Nanobody variants against ribosomal protein uS17

The surface covered by this nanobody is mostly beta strand, with a few adjoining loop residues, on small ribosomal subunit protein uS17 from Ureaplasma parvum serovar 3. It presents a mix of aliphatic, acidic and basic side chains and takes in the end of the chain. All structures here are models, and every effect on binding is a computed estimate that has not been tested by experiment.

Target sequence: MERSRRKVLEGLVVSDKMQKTVVVSVETKSKHPIYRKLVISHKKYHAHNDNDDAKVGDLVEITETRPLSATKNWRVSKILERAR

Starting nanobody: QVQLVETGGGLVQPGGSLRLSCTASGFTPRVSYWHWVRQAPGKGLEWLSGIYTTVSGRFYADSVKGRFTISRDNAKNTLYLQMNSLQPDDTAVYFCAKEELTEDDNDALYWGQGTQVTVSS

Structure prediction before any mutation:
Amino acid sequence: MERSRRKVLEGLVVSDKMQKTVVVSVETKSKHPIYRKLVISHKKYHAHNDNDDAKVGDLVEITETRPLSATKNWRVSKILERAR
Amino acid sequence: QVQLVETGGGLVQPGGSLRLSCTASGFTPRVSYWHWVRQAPGKGLEWLSGIYTTVSGRFYADSVKGRFTISRDNAKNTLYLQMNSLQPDDTAVYFCAKEELTEDDNDALYWGQGTQVTVSS
């Protein structure tokens, strides 16, 4: 029962089109050399973006905001590196 | 349409060095992830290294960490792989690949034709 309630992921902002929301692409490193098509796979997350601060191309940390497994929400918790 | 062209392969002796280049042409979205991948004779693909186009992060497979260095020049649309301390088991066709990241699950993945690297005495 003593598990962290919040997951933290790292990814790149790939869309900032929506107000106060970014789409973040989180890459999964390949651990299986037999994955032919993807050494790397990507999953897209919608994350709350306070003050529209994160922009396309930024490397961000996103944190789970709700512990429901079927409808999890995320927020940008830190901008790790701004694009260019 | 993006095309990727690798150059710099060749024959080197064990302990030698080569620098591979991969030049992209065509129109490219802003956010991309470049890869180097190799395929030794009769084997599957092995991911080696990756770099994003917008931030400084660089990633390496354990098998090449310390010997290979990935870099890029966005102004020239060129990806590099500096390979040092080459050994016979580094013999392979080396491919560059570029992933154009989108907001949905339709990321585009482009591959070059590959360049042969042979490490032999």

Residues are numbered sequentially along each chain, not by an antibody scheme. At the start, the binder's CDR1 touches target L12, V14, E27 and I40. CDR2 covers target L12, G57, L59 and the C-terminal stretch from E81, while CDR3 reaches target V14, S15, K17, V23, H42 and K44. Each trial is made from the best design so far and compared with it.

Trial 1 combines P29S in CDR1 with S56T in CDR2. Binder P29 has no lasting contact with the target, while S56 hydrogen-bonds to target E81 through both backbone and side chain. The pair ranks about level with the start and is not kept. S29 also makes no consistent contact, and T56 retains both bonds while adding some packing against E81, so one hydroxyl side chain seems to stand in for the other.

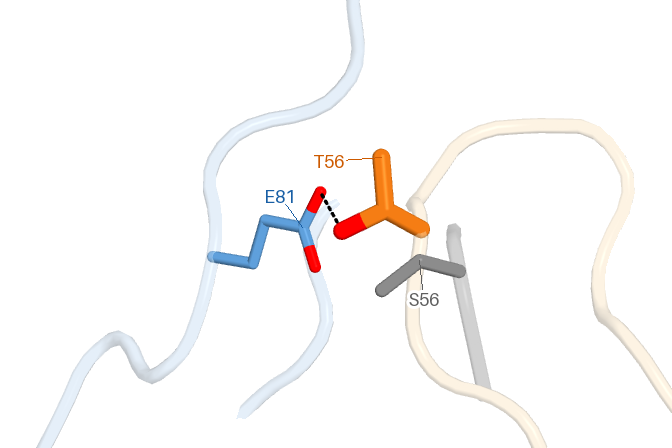
S56T beside target E81, with the old side chain in gray, the new one in orange and the target in blue. Only one of the repeated predictions is pictured each time, with dashes for its possible hydrogen bonds; the text counts only contacts that most of the models share.

Trial 2 makes the swap T54W in CDR2. The threonine hydrogen-bonds to the backbone of target G57, rests against target G57 and A83, and pairs backbone to backbone with target R84. Predicted binding is essentially unchanged, and the start stands. Tryptophan keeps the packing and the R84 bond but loses the bond to G57. Nearby, binder Y52 gains target L59 and binder V55 leaves target L12, so gains and losses may cancel.

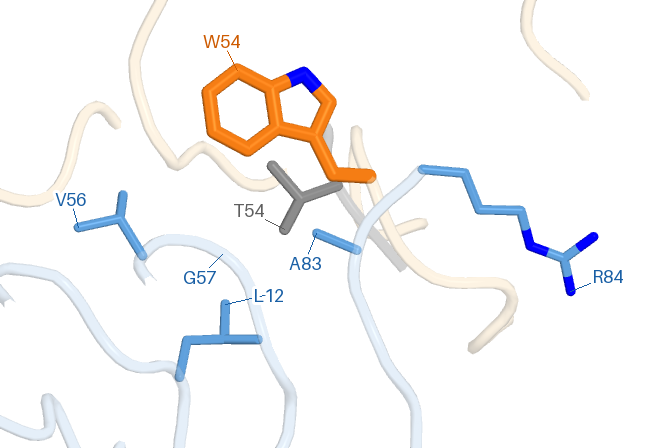
T54W with target L12, V56, G57, A83 and R84.

In trial 3, D104S replaces a CDR3 aspartate whose backbone hydrogen-bonds to target K44. The variant ranks about the same and is set aside. Serine makes the same bond, as expected of a main-chain contact. Binder W47 comes off target I40 and binder L101 off target V14, at no evident cost.

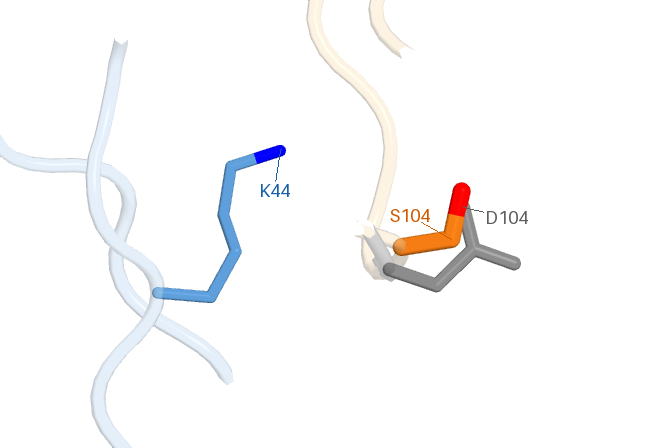
D104S next to target K44.

Trial 4 reverses the charge at that position with D104K, again starting from the backbone bond to target K44. By the score it is neither superior nor inferior, so D104 stays. The bond survives, which suggests that the side chain matters little here. Elsewhere, binder L45 gains a backbone pairing with target R36, and binder E103 loses its salt bridge to target K17.

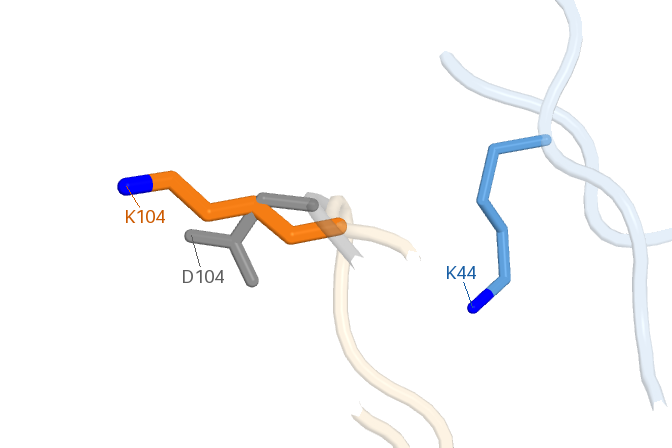
D104K next to target K44.

Trial 5 tries T54R, replacing the threonine that touches target G57, A83 and R84. The ranking hardly moves, and the swap is not carried forward. Arginine holds on to A83 and the R84 backbone but gives up G57, and binder V55 loses target L12. The main-chain pairing may be enough to hold the loop in this design.

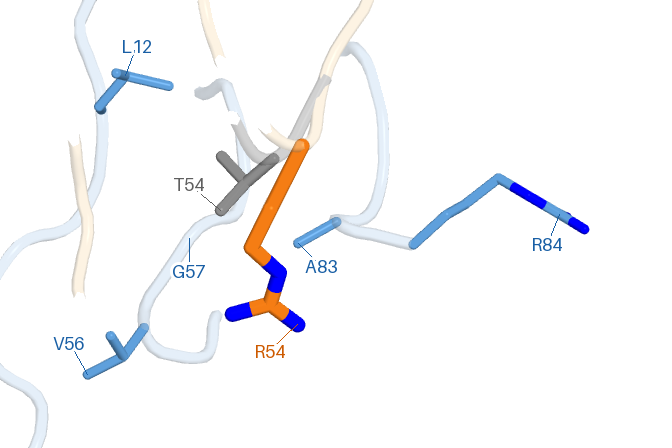
T54R with target L12, V56, G57, A83 and R84.

Trial 6 introduces V31L in CDR1, where valine lies against target L12 and V14. The swap is predicted to boost binding, and this becomes the best design so far. Leucine keeps V14 and trades L12 for target V56. Binder Y52 now meets target L59, and the backbone of binder G57 bonds to target E81, while binder W47, V55 and L101 lose their respective contacts with target I40, L12 and V14. The longer aliphatic side chain probably fits the two target valines better and lets CDR2 settle against E81.

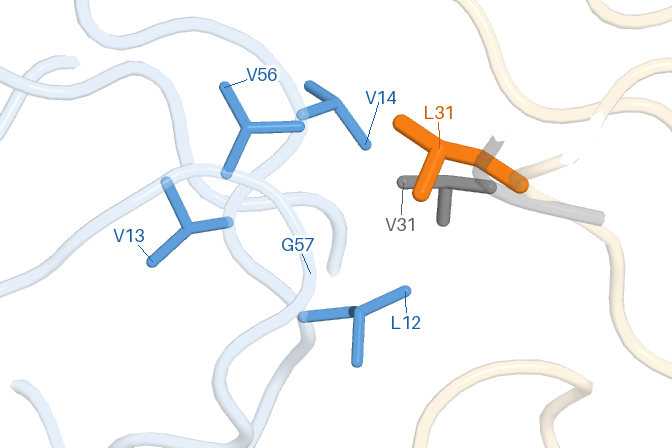
V31L among target L12, V13, V14, V56 and G57.

Trial 7 adds T54L to the L31 design, in which the threonine bonds to and leans on target G57 and pairs with the backbone of target R84. It ranks lower, so T54 remains. Leucine keeps the R84 pairing but moves from G57 to target A83. Binder G57 loses its bond to target E81, binder E99 replaces Y33 in packing against target H42, and binder L31 picks up target L12. Tryptophan and arginine dropped the threonine's hydrogen bond without penalty, so that loss alone is a poor explanation. Disturbing the CDR2 arrangement that came with L31 may be the cost.

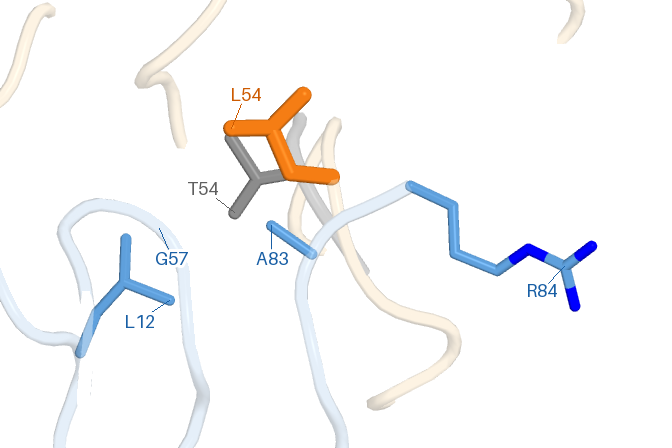
T54L with target L12, G57, A83 and R84.

Trial 8 pairs Y33K in CDR1 with D105E in CDR3. The tyrosine hydrogen-bonds to target E27 and lies against it and target H42, while the aspartate only grazes target K44. The double variant is superior by the score, and both swaps are carried forward. K33 forms a salt bridge with E27, E105 just brushes H42 and K44, and binder E99 gains packing against H42. Matching the target's carboxylate with a positive charge is a plausible reason, though this trial cannot divide the credit between the swaps.

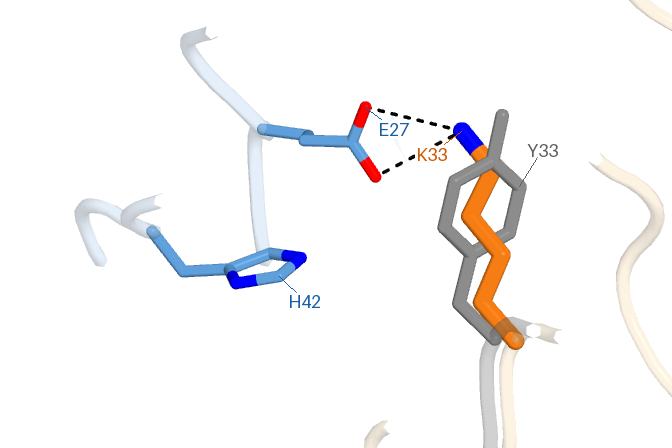
Y33K with target E27 and H42.

Trial 9 shortens a CDR3 side chain with E103D. The glutamate touches and hydrogen-bonds to target S15 and forms a salt bridge with target K17. Predicted binding stays about where it was, and E103 is retained. Aspartate makes neither polar link and instead sits against target V14 and S15. Those links may be worth little overall, as is common when water competes for them.

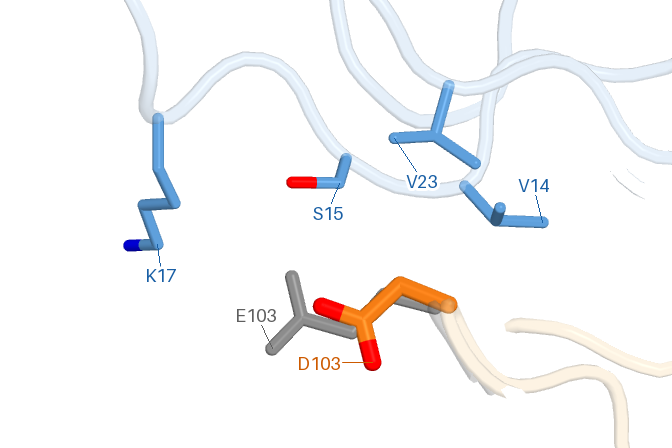
E103D with target V14, S15, K17 and V23.

Trial 10 places V55H in CDR2, where valine nestles against target L59 and E81. The swap is predicted to diminish binding and is dropped. Histidine touches the same two residues, but binder S56 and G57 lose all their hydrogen bonds to E81. The larger ring probably pushes the neighboring backbone out of position.

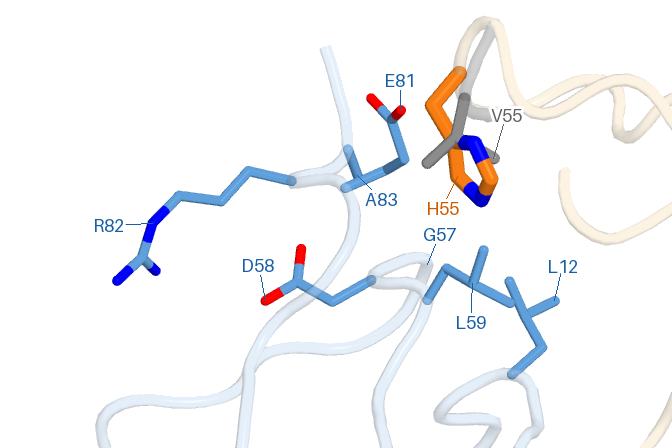
V55H amid target L12, G57, D58, L59, E81, R82 and A83.

Trial 11 applies L31V to the leucine that contacts target V14 and V56. The result is inferior by the score, and leucine stays. Valine returns to target L12 and V14, and binder E103 gains target V23, but binder Y52 loses target L59 and binder G57 its bond to target E81. This mirrors trial 6 and supports the idea that position 31 influences how CDR2 sits.

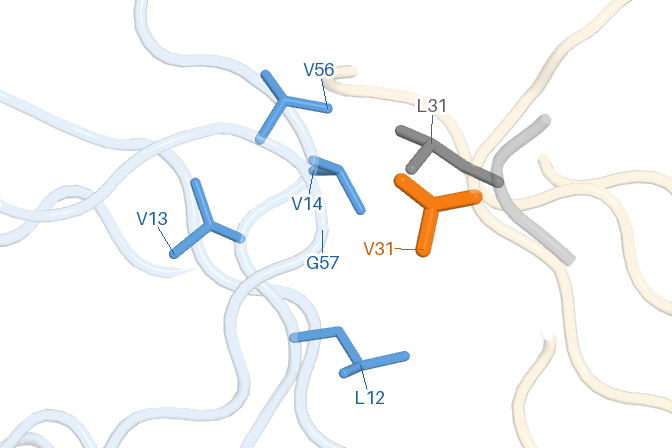
L31V among target L12, V13, V14, V56 and G57.

Trial 12 makes the swap E99T in CDR3. The glutamate hydrogen-bonds to and presses against target H42, and it also lies close to the negatively charged target E27. The variant ranks higher and becomes the best design so far. Threonine still touches H42, though without the hydrogen bond. Relief of repulsion between the two carboxylates likely outweighs the lost bond.

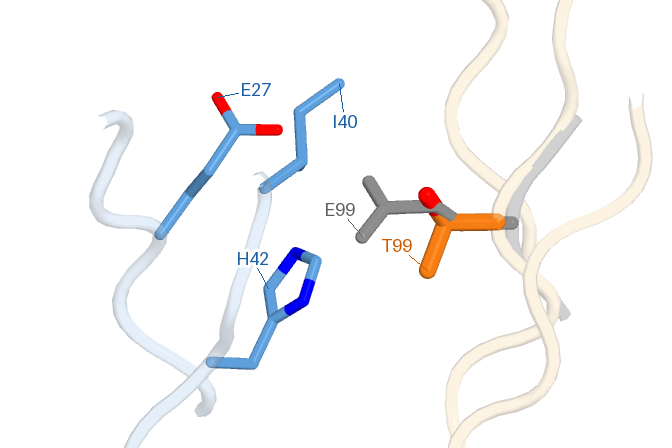
E99T with target E27, I40 and H42.

In trial 13, S56N replaces the serine that bonds to target E81 through its backbone and hydroxyl. There is no appreciable change in rank, and serine is kept. Asparagine makes only the backbone bond, suggesting that the hydroxyl contributes little.

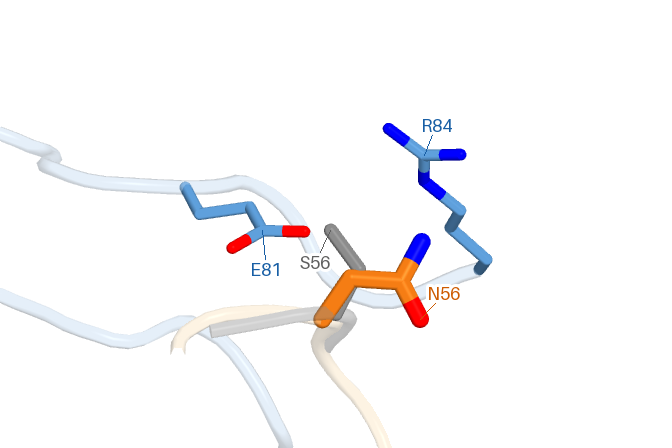
S56N near target E81 and R84.

Trial 14 neutralizes a CDR3 charge with D107N. In the best design so far, this aspartate hydrogen-bonds to target H42 and forms a salt bridge with target K44. The two designs are comparable by the score, so D107 stays. Asparagine has just a hydrogen bond to K44, and the backbone of binder T102 loses its own bond to that lysine. A neutral polar partner for K44 appears to be adequate.

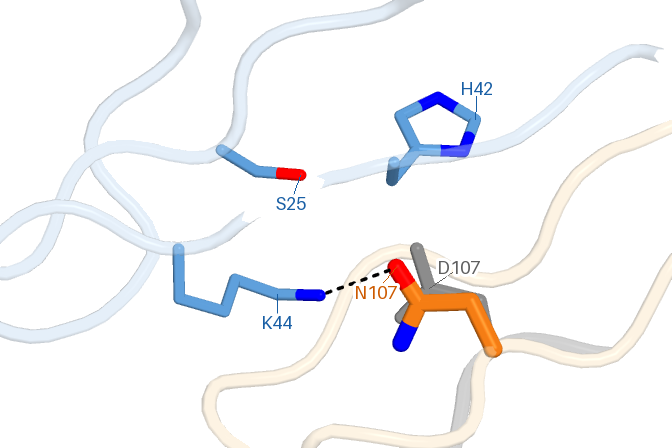
D107N with target S25, H42 and K44.

Trial 15 tests E103Q on the glutamate that engages target S15 and K17. It ranks much the same and is not adopted. Glutamine preserves the hydrogen bond and packing at S15 without the salt bridge. Together with E103D, this implies that the charge pair with K17 is dispensable.

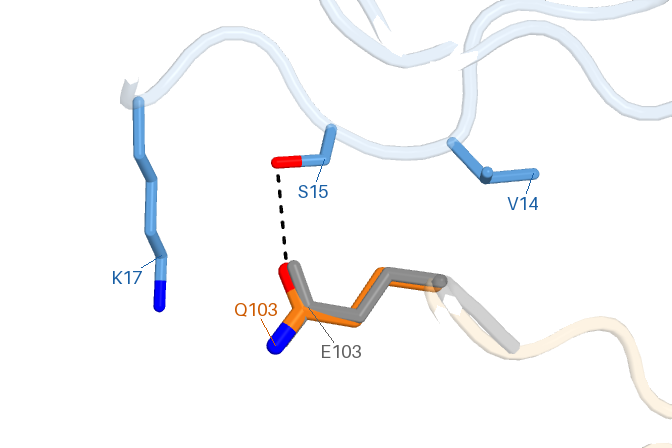
E103Q with target V14, S15 and K17.

Trial 16 combines T99P and D107N. The threonine rests on target H42, and the aspartate links to target H42 and K44. Together the swaps are predicted to diminish binding, and neither is kept. Proline still touches H42, but N107 now has no stable hold on the target, and binder T102 again loses its bond to K44. Since D107N alone was tolerated, the cause is probably proline or the combination, perhaps because a restricted backbone at the base of CDR3 reshapes the loop.

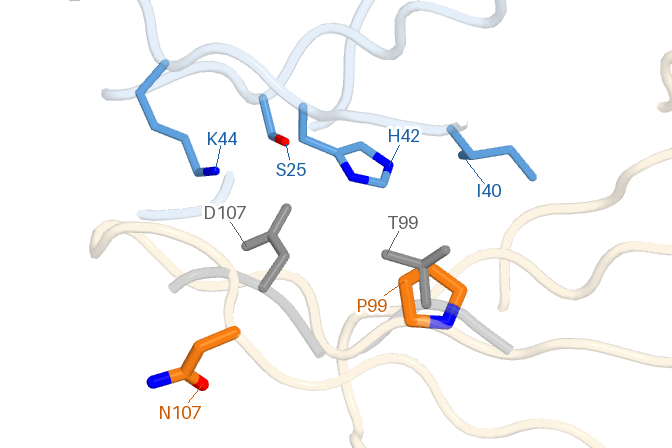
D107N and T99P with target S25, I40, H42 and K44.

Trial 17 removes a side chain with S56G, at the serine whose hydroxyl and backbone both bond to target E81. Predicted binding holds steady, and the best design so far is unchanged. Glycine keeps the backbone bond, as threonine and asparagine did, so the main chain seems to be what counts here.

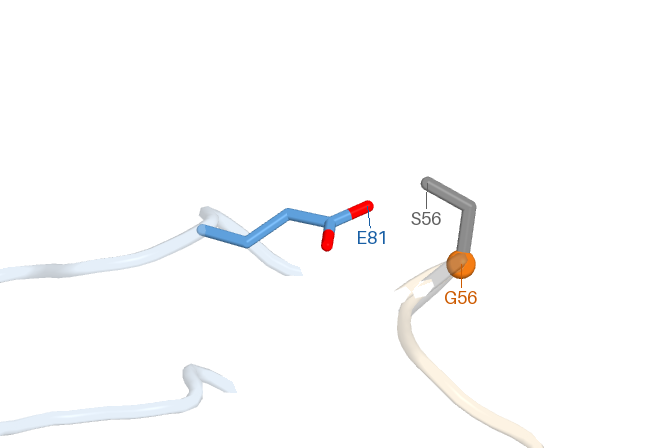
S56G beside target E81.

Trial 18 joins K33Y with V55T. The lysine lies against target E27 and forms a salt bridge with it, close to the like-charged target K29, while the valine contacts target L59 and E81. This variant ranks far lower and is discarded. Tyrosine hydrogen-bonds to E27 and touches it and target H42, threonine keeps the valine's contacts, and binder L31 gains target L12. Losing the salt bridge and placing a hydroxyl against L59 could both contribute, but neither swap is tested alone.

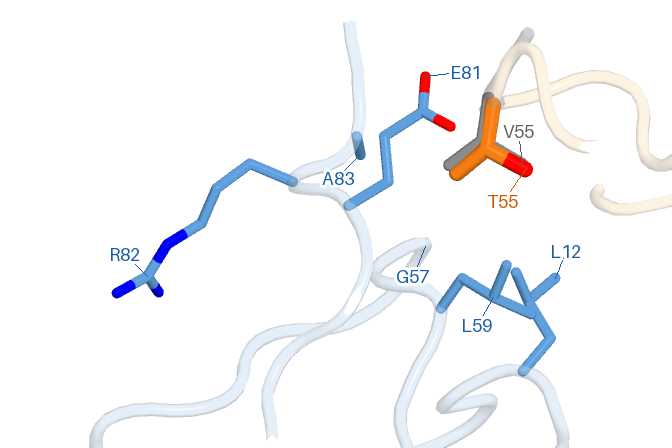
V55T with target L12, G57, L59, E81, R82 and A83.

The best design overall is that of trial 12, carrying V31L, Y33K, E99T and D105E. It ranks far higher than the start, and its interface is predicted with confidence. In its model, binder H35 touches target I40, and the framework contributes too, with binder V37, L45 and W47 against target L38.

Final nanobody: QVQLVETGGGLVQPGGSLRLSCTASGFTPRLSKWHWVRQAPGKGLEWLSGIYTTVSGRFYADSVKGRFTISRDNAKNTLYLQMNSLQPDDTAVYFCAKTELTEDENDALYWGQGTQVTVSS

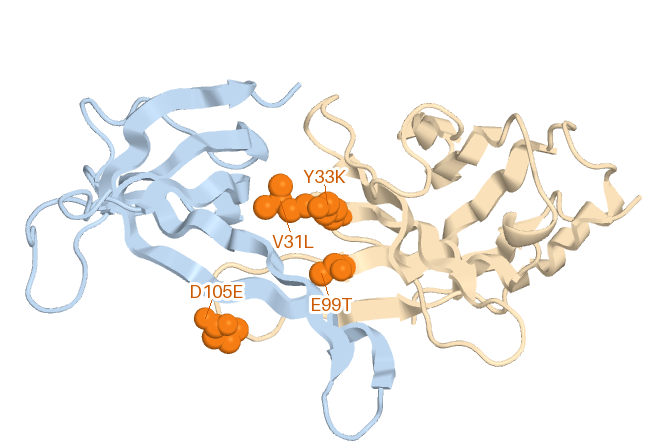
The whole final complex, with the target in pale blue, the binder in pale orange and the side chains that differ from the start as orange spheres.

The predictions favor a binder that fits the target's aliphatic patch and respects the negative charge of target E27. At binder position 31, leucine against target V14 and V56 is preferred to valine, a result seen in both directions. At position 99, small, neutral threonine on target H42 is preferred to glutamate. Lysine at 33, paired with target E27, also appears favorable, though that evidence comes only from double swaps.

In CDR2, the models favor threonine at 54 and compact, nonpolar valine at 55, with backbone hydrogen bonds to target E81 and R84 intact. Binder positions 56 and 104 seem to work through their main chains and accept varied side chains, while 103 and 107 each tolerate a neutral amide in place of the acid. The changes to avoid, on these predictions, are an acid at 99 beside target E27, leucine at 54, a bulky ring such as histidine at 55, proline at 99 together with asparagine at 107, and above all tyrosine at 33 together with threonine at 55.